# Swapping residues in an antibody Fv against a DUF2190 family protein

The target is a DUF2190 family protein from Alphaproteobacteria.

Target sequence: MKNFIQEGRYLTVPAPYNVEAGDGLQVGQIFGVAAEAALSGDDVDIDTNGAYELDKAPSQAWGLGALVYWDDTNKYCTTTASGNLLIGAATAVVAGGAGDTLGSVRLNGSARANEAV

Starting antibody, with heavy (HC) and light (LC) chains each numbered sequentially: VH: QVQLVQSGAEVKETGESLNISCKVSGNGFLLNFISWVRQMPGNGLEWMGRILPFIDMINYRPSFQGHVTISADKSTSTAYLQWRSLKASDTAMYYCARGEYIDEDDQLLPTGLDIWGQGTMVTVSS VL: EIVMTQSPLTLPVTPGAPASISCRSSQSVLLSEEYNLLDWYLQKPGQSPQLLIYLASKRASGVPDRFSGSGSGTDFTLKISRVEAEDVGVYYCMQNLLLIDFGQGTRLEIK

The predicted pose of the binder on its target:
């Protein structure tokens, strides 16, 4: 295919801050999970697809299949749409306690920012 | 404005394959669950499964896992319910329905099935 | 799976009289101690189901105010303050917390 550049699942992006392997990060309208540790400004490979356990907004319960967004201010996943990037959907119910800060997310490949529901 | 339009009635024999469709017109296919609901003659509603098209996330009621296949074609905004081998007990009305999200306290909550297709009657003779 | 149990299964009502339908779930359908993911549907004879009530108590668009829903956790009620002929059909509750389960239905009849 003459216009093929690379597989769209894995991308190399400049780290927007220091990351560890498994951290979520957003660059523009692209979201992915870091494949390795990287310092701010260094290139890092990210997985833009798949299912991951990611940091979640505390005190917010998730229903199975809830639409999940990335809050780039607070650096966690949330079901709050306003001002946040749509990144996928919840793969399990998560309780809404203050200590419930992890959620399971199926990523969508991140090309679809802020589509109305 | 959003409509779910299902394929026409089917008369089949046991062991045959079948693919029925649910076309979503207007906005609202990609980011909403599309559910399939069975209603056997003289009986109530039974949820079979659903698909979230933008990520191909599929959930089945366990009793239907392996018996039916749910899929979606994003290019035509169409969801499908498929059987490889029909049984006489598959005789039923089949509905597709859209699950809506609503904004409560600045978060999206899944809500009920707000738009339903007209139904596809499937008759399977043994 | 959550078992949704409705009562009564058949409800004959005099025109203009109130009606009440109960729905009990085998486990709580309450999300975040705040949102009951419980719906009510009406299927009129020969028609597709239509949404009446969502989040246990909120009326869907176009639903008359004689329909009201209440309850929390595992016990829910649909009330019709004055039954009209157009209300004939089968009423279903449905939970939407852990996938989807319908109640067995309540057939409303005019006597």
């Amino acid at each position: 295919m003459k216009n093929f550049i690379q597989e769209g699942r894995y991308l190399t992006v400049p780290a927007p801050y220091n990351v560890e392997a498994g951290d979520g990060l957003q660059v523009g309208q692209i979201f992915g999970v870091a494949a390795e540790a990287a310092l701010s400004g260094d290139d890092v490979d990210i997985d833009t697809n798949g299912a991951y356990e990611l940091d979640k907004a505390p005190s917010q319960a998730w229903g199975l299949g809830a639409l999940v967004y990335w809050d780039d201010t607070n650096k966690y996943c949330t079901t709050t749409a306003s001002g946040n990037l749509l990144i996928g959907a919840a793969t399990a119910v998560v309780a809404g306690g203050a200590g419930d800060t992890l959620g399971s997310v199926r990523l969508n490949g991140s090309a679809r920012a802020n589509e109305a529901v | 404005q959003v409509q779910l339009v299902q394929s026409g009635a089917e008369v089949k024999e046991t062991g045959e394959s079948l693919n029925i469709s649910c076309k979503v017109s207007g906005n609202g296919f990609l980011l909403n669950f599309i559910s399939w609901v069975r209603q056997m003659p003289g009986n109530g509603l039974e949820w079979m499964g659903r698909i979230l098209p933008f990520i191909d996330m599929i959930n089945y009621r366990p009793s239907f896992q392996g018996h039916v296949t749910i899929s979606a074609d994003k290019s035509t905004s169409t969801a499908y319910l498929q059987w490889r081998s029909l049984k006489a007990s598959d005789t039923a009305m089949y509905y597709c329905a859209r699950g809506e999200y609503i904004d409560e306290d600045d978060q999206l909550l899944p809500t009920g099935l707000d738009i339903w297709g007209q139904g596809t009657m499937v008759t399977v003779s043994s | 799976e959550i078992v949704m149990t409705q009562s009564p299964l058949t409800l004959p009502v005099t025109p203009g009289a109130p009606a009440s339908i109960s729905c009990r779930s085998s486990q709580s359908v309450l999300l975040s101690e705040e949102y009951n993911l419980l719906d009510w549907y009406l299927q009129k004879p020969g028609q597709s189901p239509q949404l009446l009530i969502y989040l246990a108590s909120k009326r869907a668009s176009g639903v008359p105010d004689r329909f009201s829903g209440s309850g929390s956790g595992t016990d829910f009620t649909l009330k019709i303050s004055r039954v009209e002929a157009e209300d004939v059909g089968v009423y279903y509750c449905m939970q939407n917390l852990l996938l989807i389960d319908f109640g067995q239905g309540t057939r409303l009849e005019i006597k």

Every structure here, and every gain, loss or tie, is computed rather than measured.

## 1. HC Q107G

The first candidate carries HC Q107G in CDR-H3, and predicted affinity rises. The glutamine only grazes target Q60 and T79, and glycine makes little contact itself. The difference lies in its neighbors: HC D106 and L108 gain backbone-to-backbone hydrogen bonds with target A61, while HC Y101 moves its hydrogen bond from the backbone of target G65 to that of L64. Glycine's flexibility probably lets the two loops pair up. This candidate becomes the parent sequence.

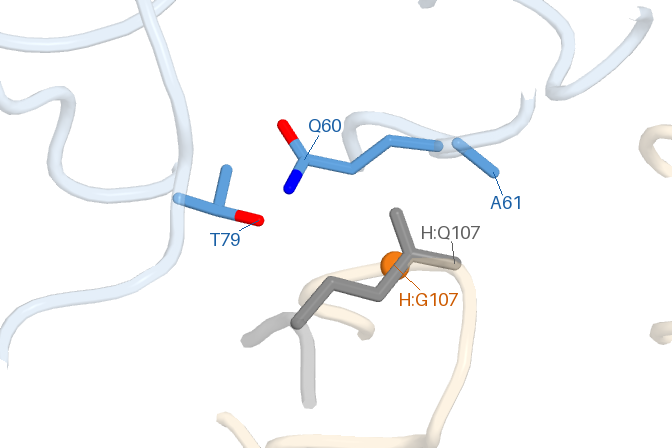
HC Q107G near target Q60, A61 and T79, with the old binder laid onto the new pose, the old side chain gray, the new residue orange and the target blue. Only one of the repeated predictions is pictured each time, with dashes for its possible hydrogen bonds; the text goes by what most predictions agree on, which may be fewer bonds.

## 2. LC L31V

Swapping LC L31V in CDR-L1 leaves predicted affinity about level. Leucine rests against target A61, V93 and A95, whereas the shorter valine keeps only V93. The other two contacts therefore seem to add little. The parent sequence keeps its leucine.

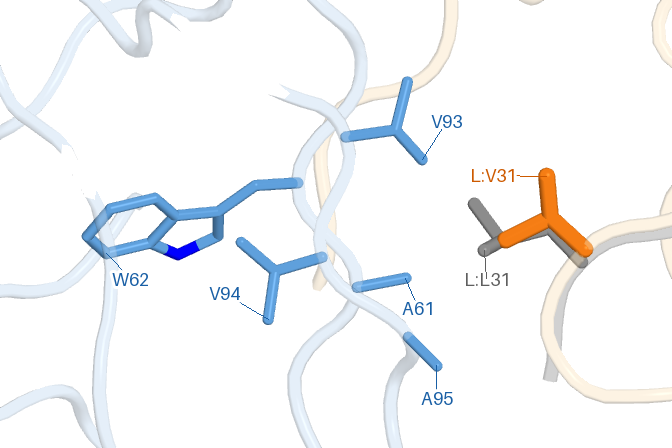
LC L31V beside target A61, V93 and A95.

## 3. LC S32F

With LC S32F, the antibody is far less likely to bind, by the model. This CDR-L1 serine hydrogen bonds to the backbone of target G96. Phenylalanine has no hydroxyl and needs much more room, either of which could matter, but the candidate cannot be placed reliably enough to tell. Serine stays.

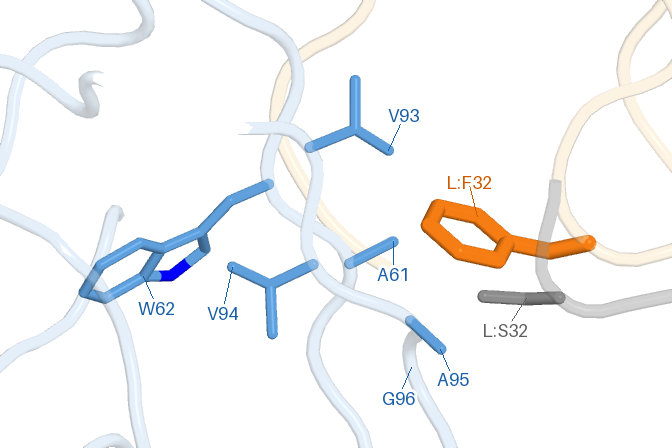
LC S32F near target W62 and V93 to G96.

## 4. HC L31W

HC L31W, in CDR-H1, brings a large predicted loss. The leucine lies against L67 on a target strand, a simple pairing of hydrophobic side chains. With tryptophan, no dependable binding arrangement emerges. Its double ring may be too bulky for this spot, and the swap is dropped.

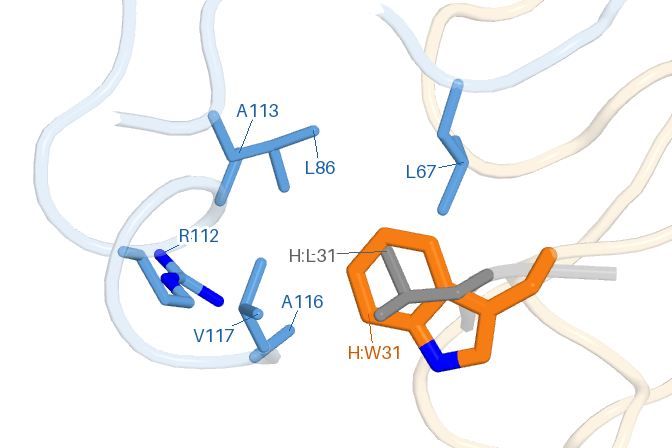
HC L31W with target L67, L86 and V117.

## 5. HC F54R

The CDR-H2 swap HC F54R is predicted to destabilize the complex severely. Phenylalanine covers a largely nonpolar patch formed by target L67, L86, G88 and N108. The arginine candidate's placement is uncertain, but burying a charge against leucines is a plausible cost. The parent sequence is unchanged.

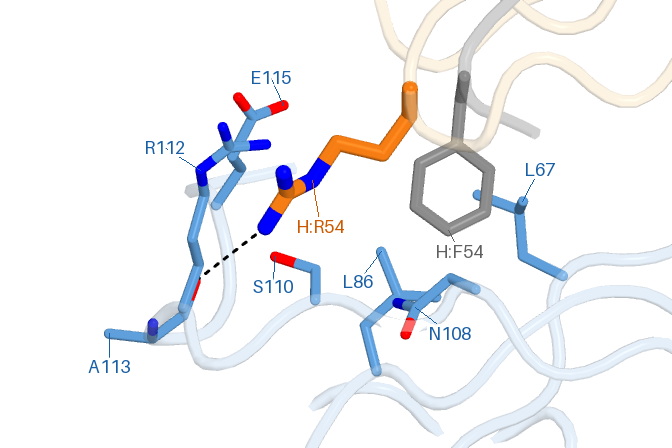
HC F54R among target L67, L86, N108 and R112.

## 6. HC R50M and HC I55N

A candidate combining HC R50M and I55N in CDR-H2 underperforms in silico by a wide margin. In the parent sequence, HC R50 just brushes target L64 and G65, while HC I55 sits against target R106 and N108 and has a backbone hydrogen bond to R106. The new contacts cannot be assigned with confidence. Losing the hydrophobic isoleucine may hurt, but neither swap is tested alone, and neither is kept.

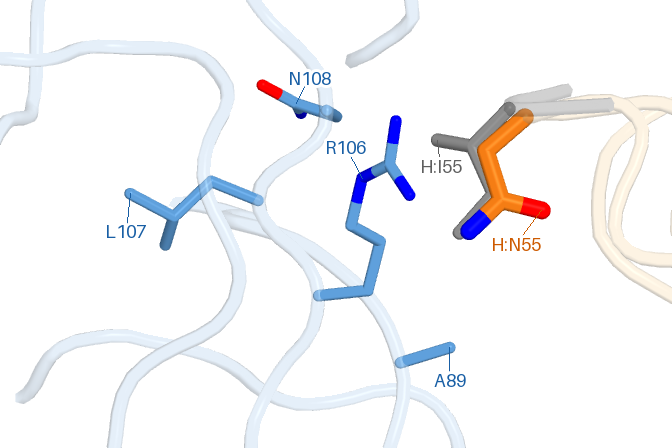
HC I55N beside target A89, R106 and N108.

## 7. HC L31S

With HC L31S, predicted affinity falls. The small, polar serine scarcely reaches target L67, so most of leucine's packing disappears. Taken with the tryptophan result, this suggests that the position suits a medium-sized hydrophobic side chain, long enough to make contact without crowding. Leucine is retained.

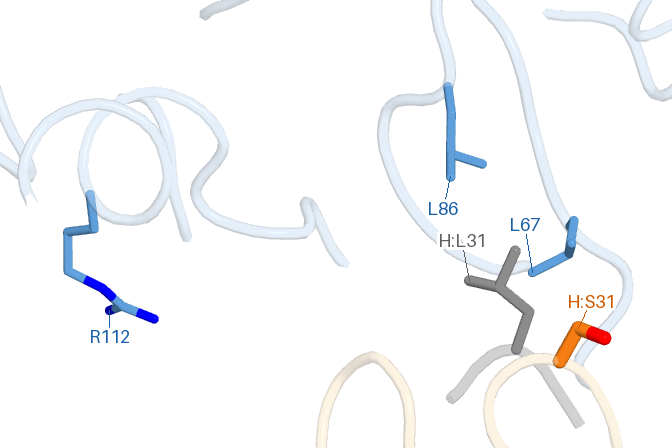
HC L31S near target L67, L86 and R112.

## 8. HC F33I and LC L97G

Pairing HC F33I with LC L97G produces a large predicted loss. The CDR-H1 phenylalanine lies over target G65, where the lack of a side chain lets a flat ring approach the backbone. The CDR-L3 leucine meets target V93. Both swaps remove nonpolar surface, but the modelled complex is too uncertain to show new contacts, and their effects cannot be separated. Both are discarded.

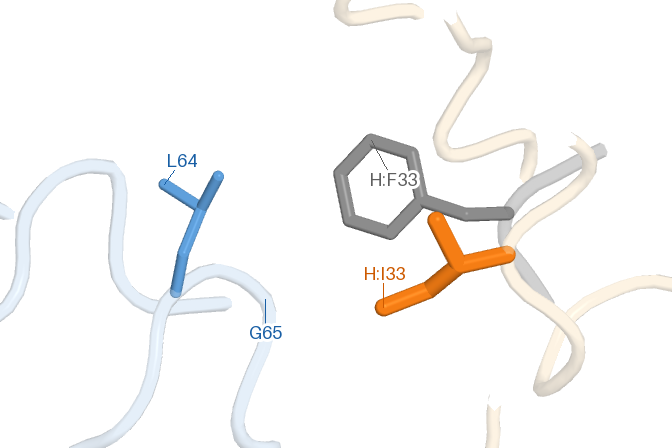
HC F33I next to target L64 and G65.

## 9. HC L108S

The CDR-H3 swap HC L108S outperforms the parent sequence in silico by a wide margin. Serine preserves leucine's backbone-to-backbone hydrogen bonds with target A61 and G63, along with its packing against T79. Contact with target A66 is lost, as is that between HC F54 and target L67.

These contacts alone do not explain the gain. Perhaps a small, polar side chain fits more comfortably where the two backbones run close together. This candidate is the new parent sequence.

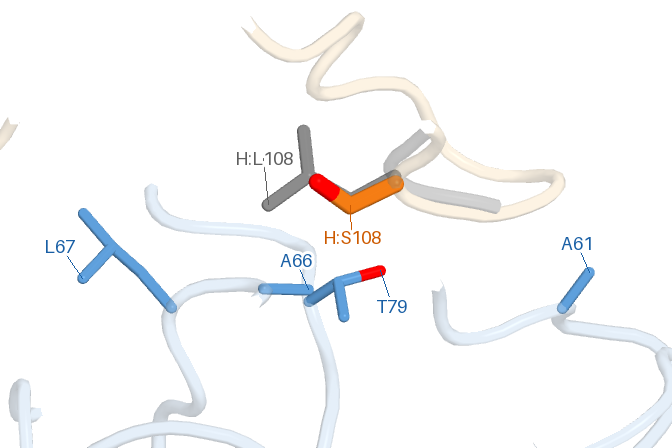
HC L108S with target A61, A66, L67 and T79.

## 10. HC D103Q

After HC D103Q, also in CDR-H3, predicted affinity falls sharply. Aspartate hardly touches target T79, and glutamine forms a hydrogen bond to it. Elsewhere, however, HC M57 loses its packing against target T91, and LC L31 loses target A95. The swap may shift the antibody's overall seating, or the missing charge may matter. A new hydrogen bond is no guarantee of a predicted gain, and aspartate stays.

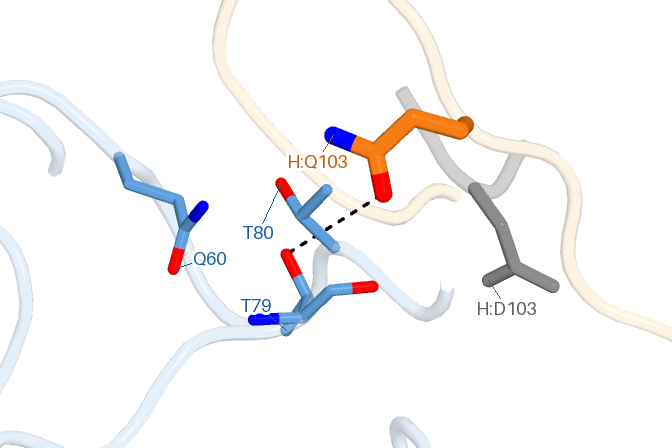
HC D103Q near target Q60, T79 and T80.

## 11. HC F33T

HC F33T makes the antibody less likely to bind, by the model. The ring's contact with target G65 disappears, and threonine finds no lasting partner. HC F54 regains target L67, apparently without making up the difference. Like the isoleucine tried earlier, threonine is branched close to the backbone and probably lacks the reach and flat face this site favors. The swap is not carried forward.

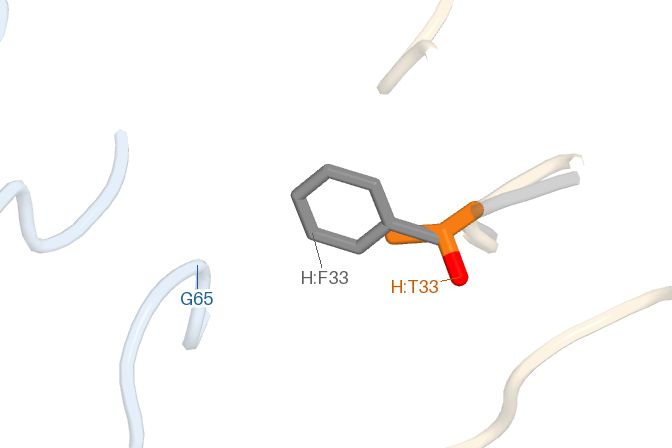
HC F33T beside target G65.

## 12. HC D106E

The candidate with HC D106E performs about as well as the parent sequence in silico. Both residues make the same backbone-to-backbone hydrogen bond from CDR-H3 to target A61. That bond uses no side-chain atoms, which may be why a slightly longer acid is tolerated. The parent sequence keeps aspartate.

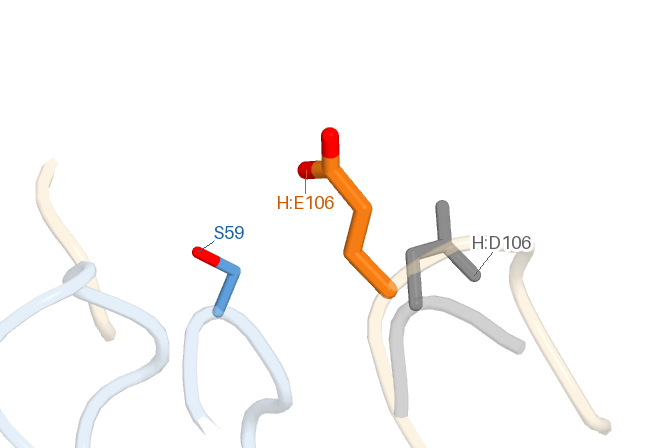
HC D106E near target S59.

## 13. HC Y101P and HC S108N

Together, HC Y101P and S108N are predicted to destabilize the complex greatly. Tyrosine spans target L64, G65 and A66 and hydrogen bonds to the L64 backbone; proline holds none of these contacts. Asparagine lies against target A66, L67 and T79 and bonds to the L67 backbone, but gives up serine's backbone pairing with A61 and G63.

HC D106 also loses its bond to target A61, while HC M57 and LC L31 part from target T91 and A95, respectively. CDR-H3 seems to have slipped out of alignment, though either swap could be responsible. Neither is kept.

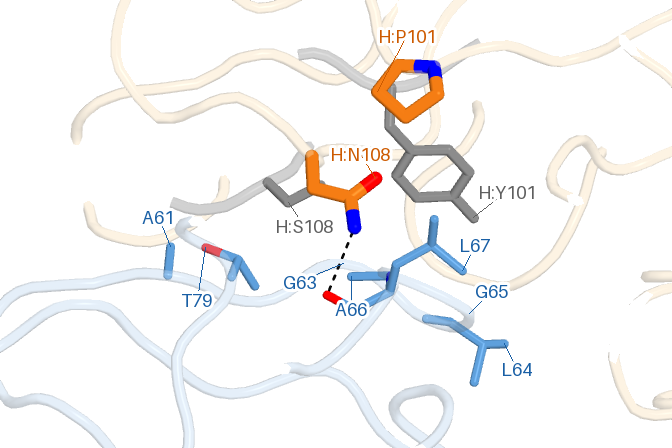
HC Y101P and S108N with target A61, G63 to L67, and T79.

## 14. HC F33W and HC I55L

Combining HC F33W with I55L gives a predicted gain. Tryptophan keeps a ring against target G65 and adds a hydrogen bond to its backbone, something an indole NH can offer and a phenyl ring cannot. Leucine gives up isoleucine's packing and backbone bond with target R106, keeps N108, and picks up G88 and A89. HC M57 now meets target R106 instead. Either swap or both may supply the benefit, and both are carried forward.

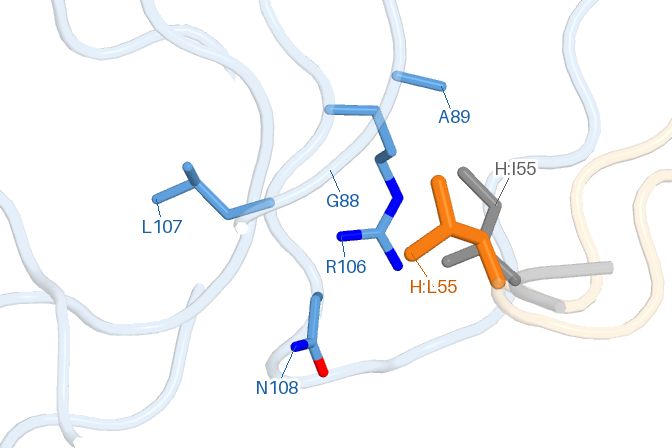
HC I55L among target G88, A89, R106 and N108.

## The resulting design

The best design carries HC F33W, I55L, Q107G and L108S, with the LC unchanged. It far outperforms the starting antibody in silico, and its interface is predicted with confidence.

Final sequence: VH: QVQLVQSGAEVKETGESLNISCKVSGNGFLLNWISWVRQMPGNGLEWMGRILPFLDMINYRPSFQGHVTISADKSTSTAYLQWRSLKASDTAMYYCARGEYIDEDDGSLPTGLDIWGQGTMVTVSS VL: EIVMTQSPLTLPVTPGAPASISCRSSQSVLLSEEYNLLDWYLQKPGQSPQLLIYLASKRASGVPDRFSGSGSGTDFTLKISRVEAEDVGVYYCMQNLLLIDFGQGTRLEIK

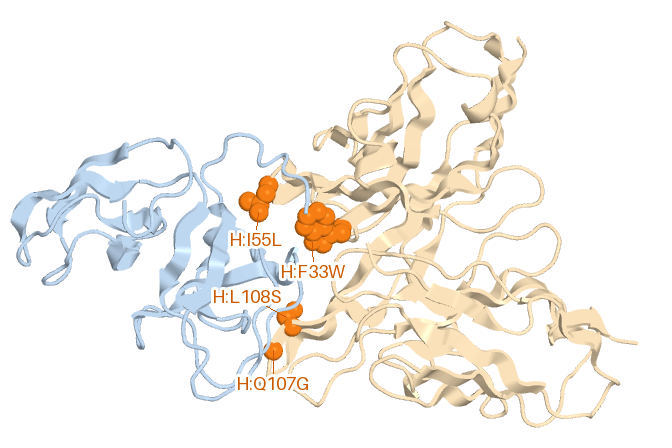
The whole final complex, with the target pale blue, the antibody pale orange and the side chains that differ from the start as orange spheres.

## What this target wants from a binder

The predictions favor an antibody that engages the target backbone from A61 to G65. HC D106 and S108 pair with it through their own backbones, apparently helped by a flexible glycine at HC 107 and a small side chain at HC 108. Either acidic residue serves at HC 106. Aromatic side chains that can donate a hydrogen bond, HC W33 and Y101, cover target G65, and HC R50 adds a bond to the backbone of target L64.

Around this center, the predictions favor hydrophobic packing: a medium-sized HC L31 against target L67, the ring of HC F54 against L86 and N108, and HC L55 and M57 across G88, A89, T91 and R106. LC L31 and L97 meet target V93, with valine tolerated at LC 31, and LC L99 meets target L64. A small, polar LC S32 suits the backbone of target G96.

The predictions disfavor bulky rings at HC 31 or LC 32, serine at HC 31, arginine at HC 54, glutamine at HC 103 and loss of the ring at HC 33. They also weigh against swaps that add local contacts while breaking the backbone pairing between CDR-H3 and the target.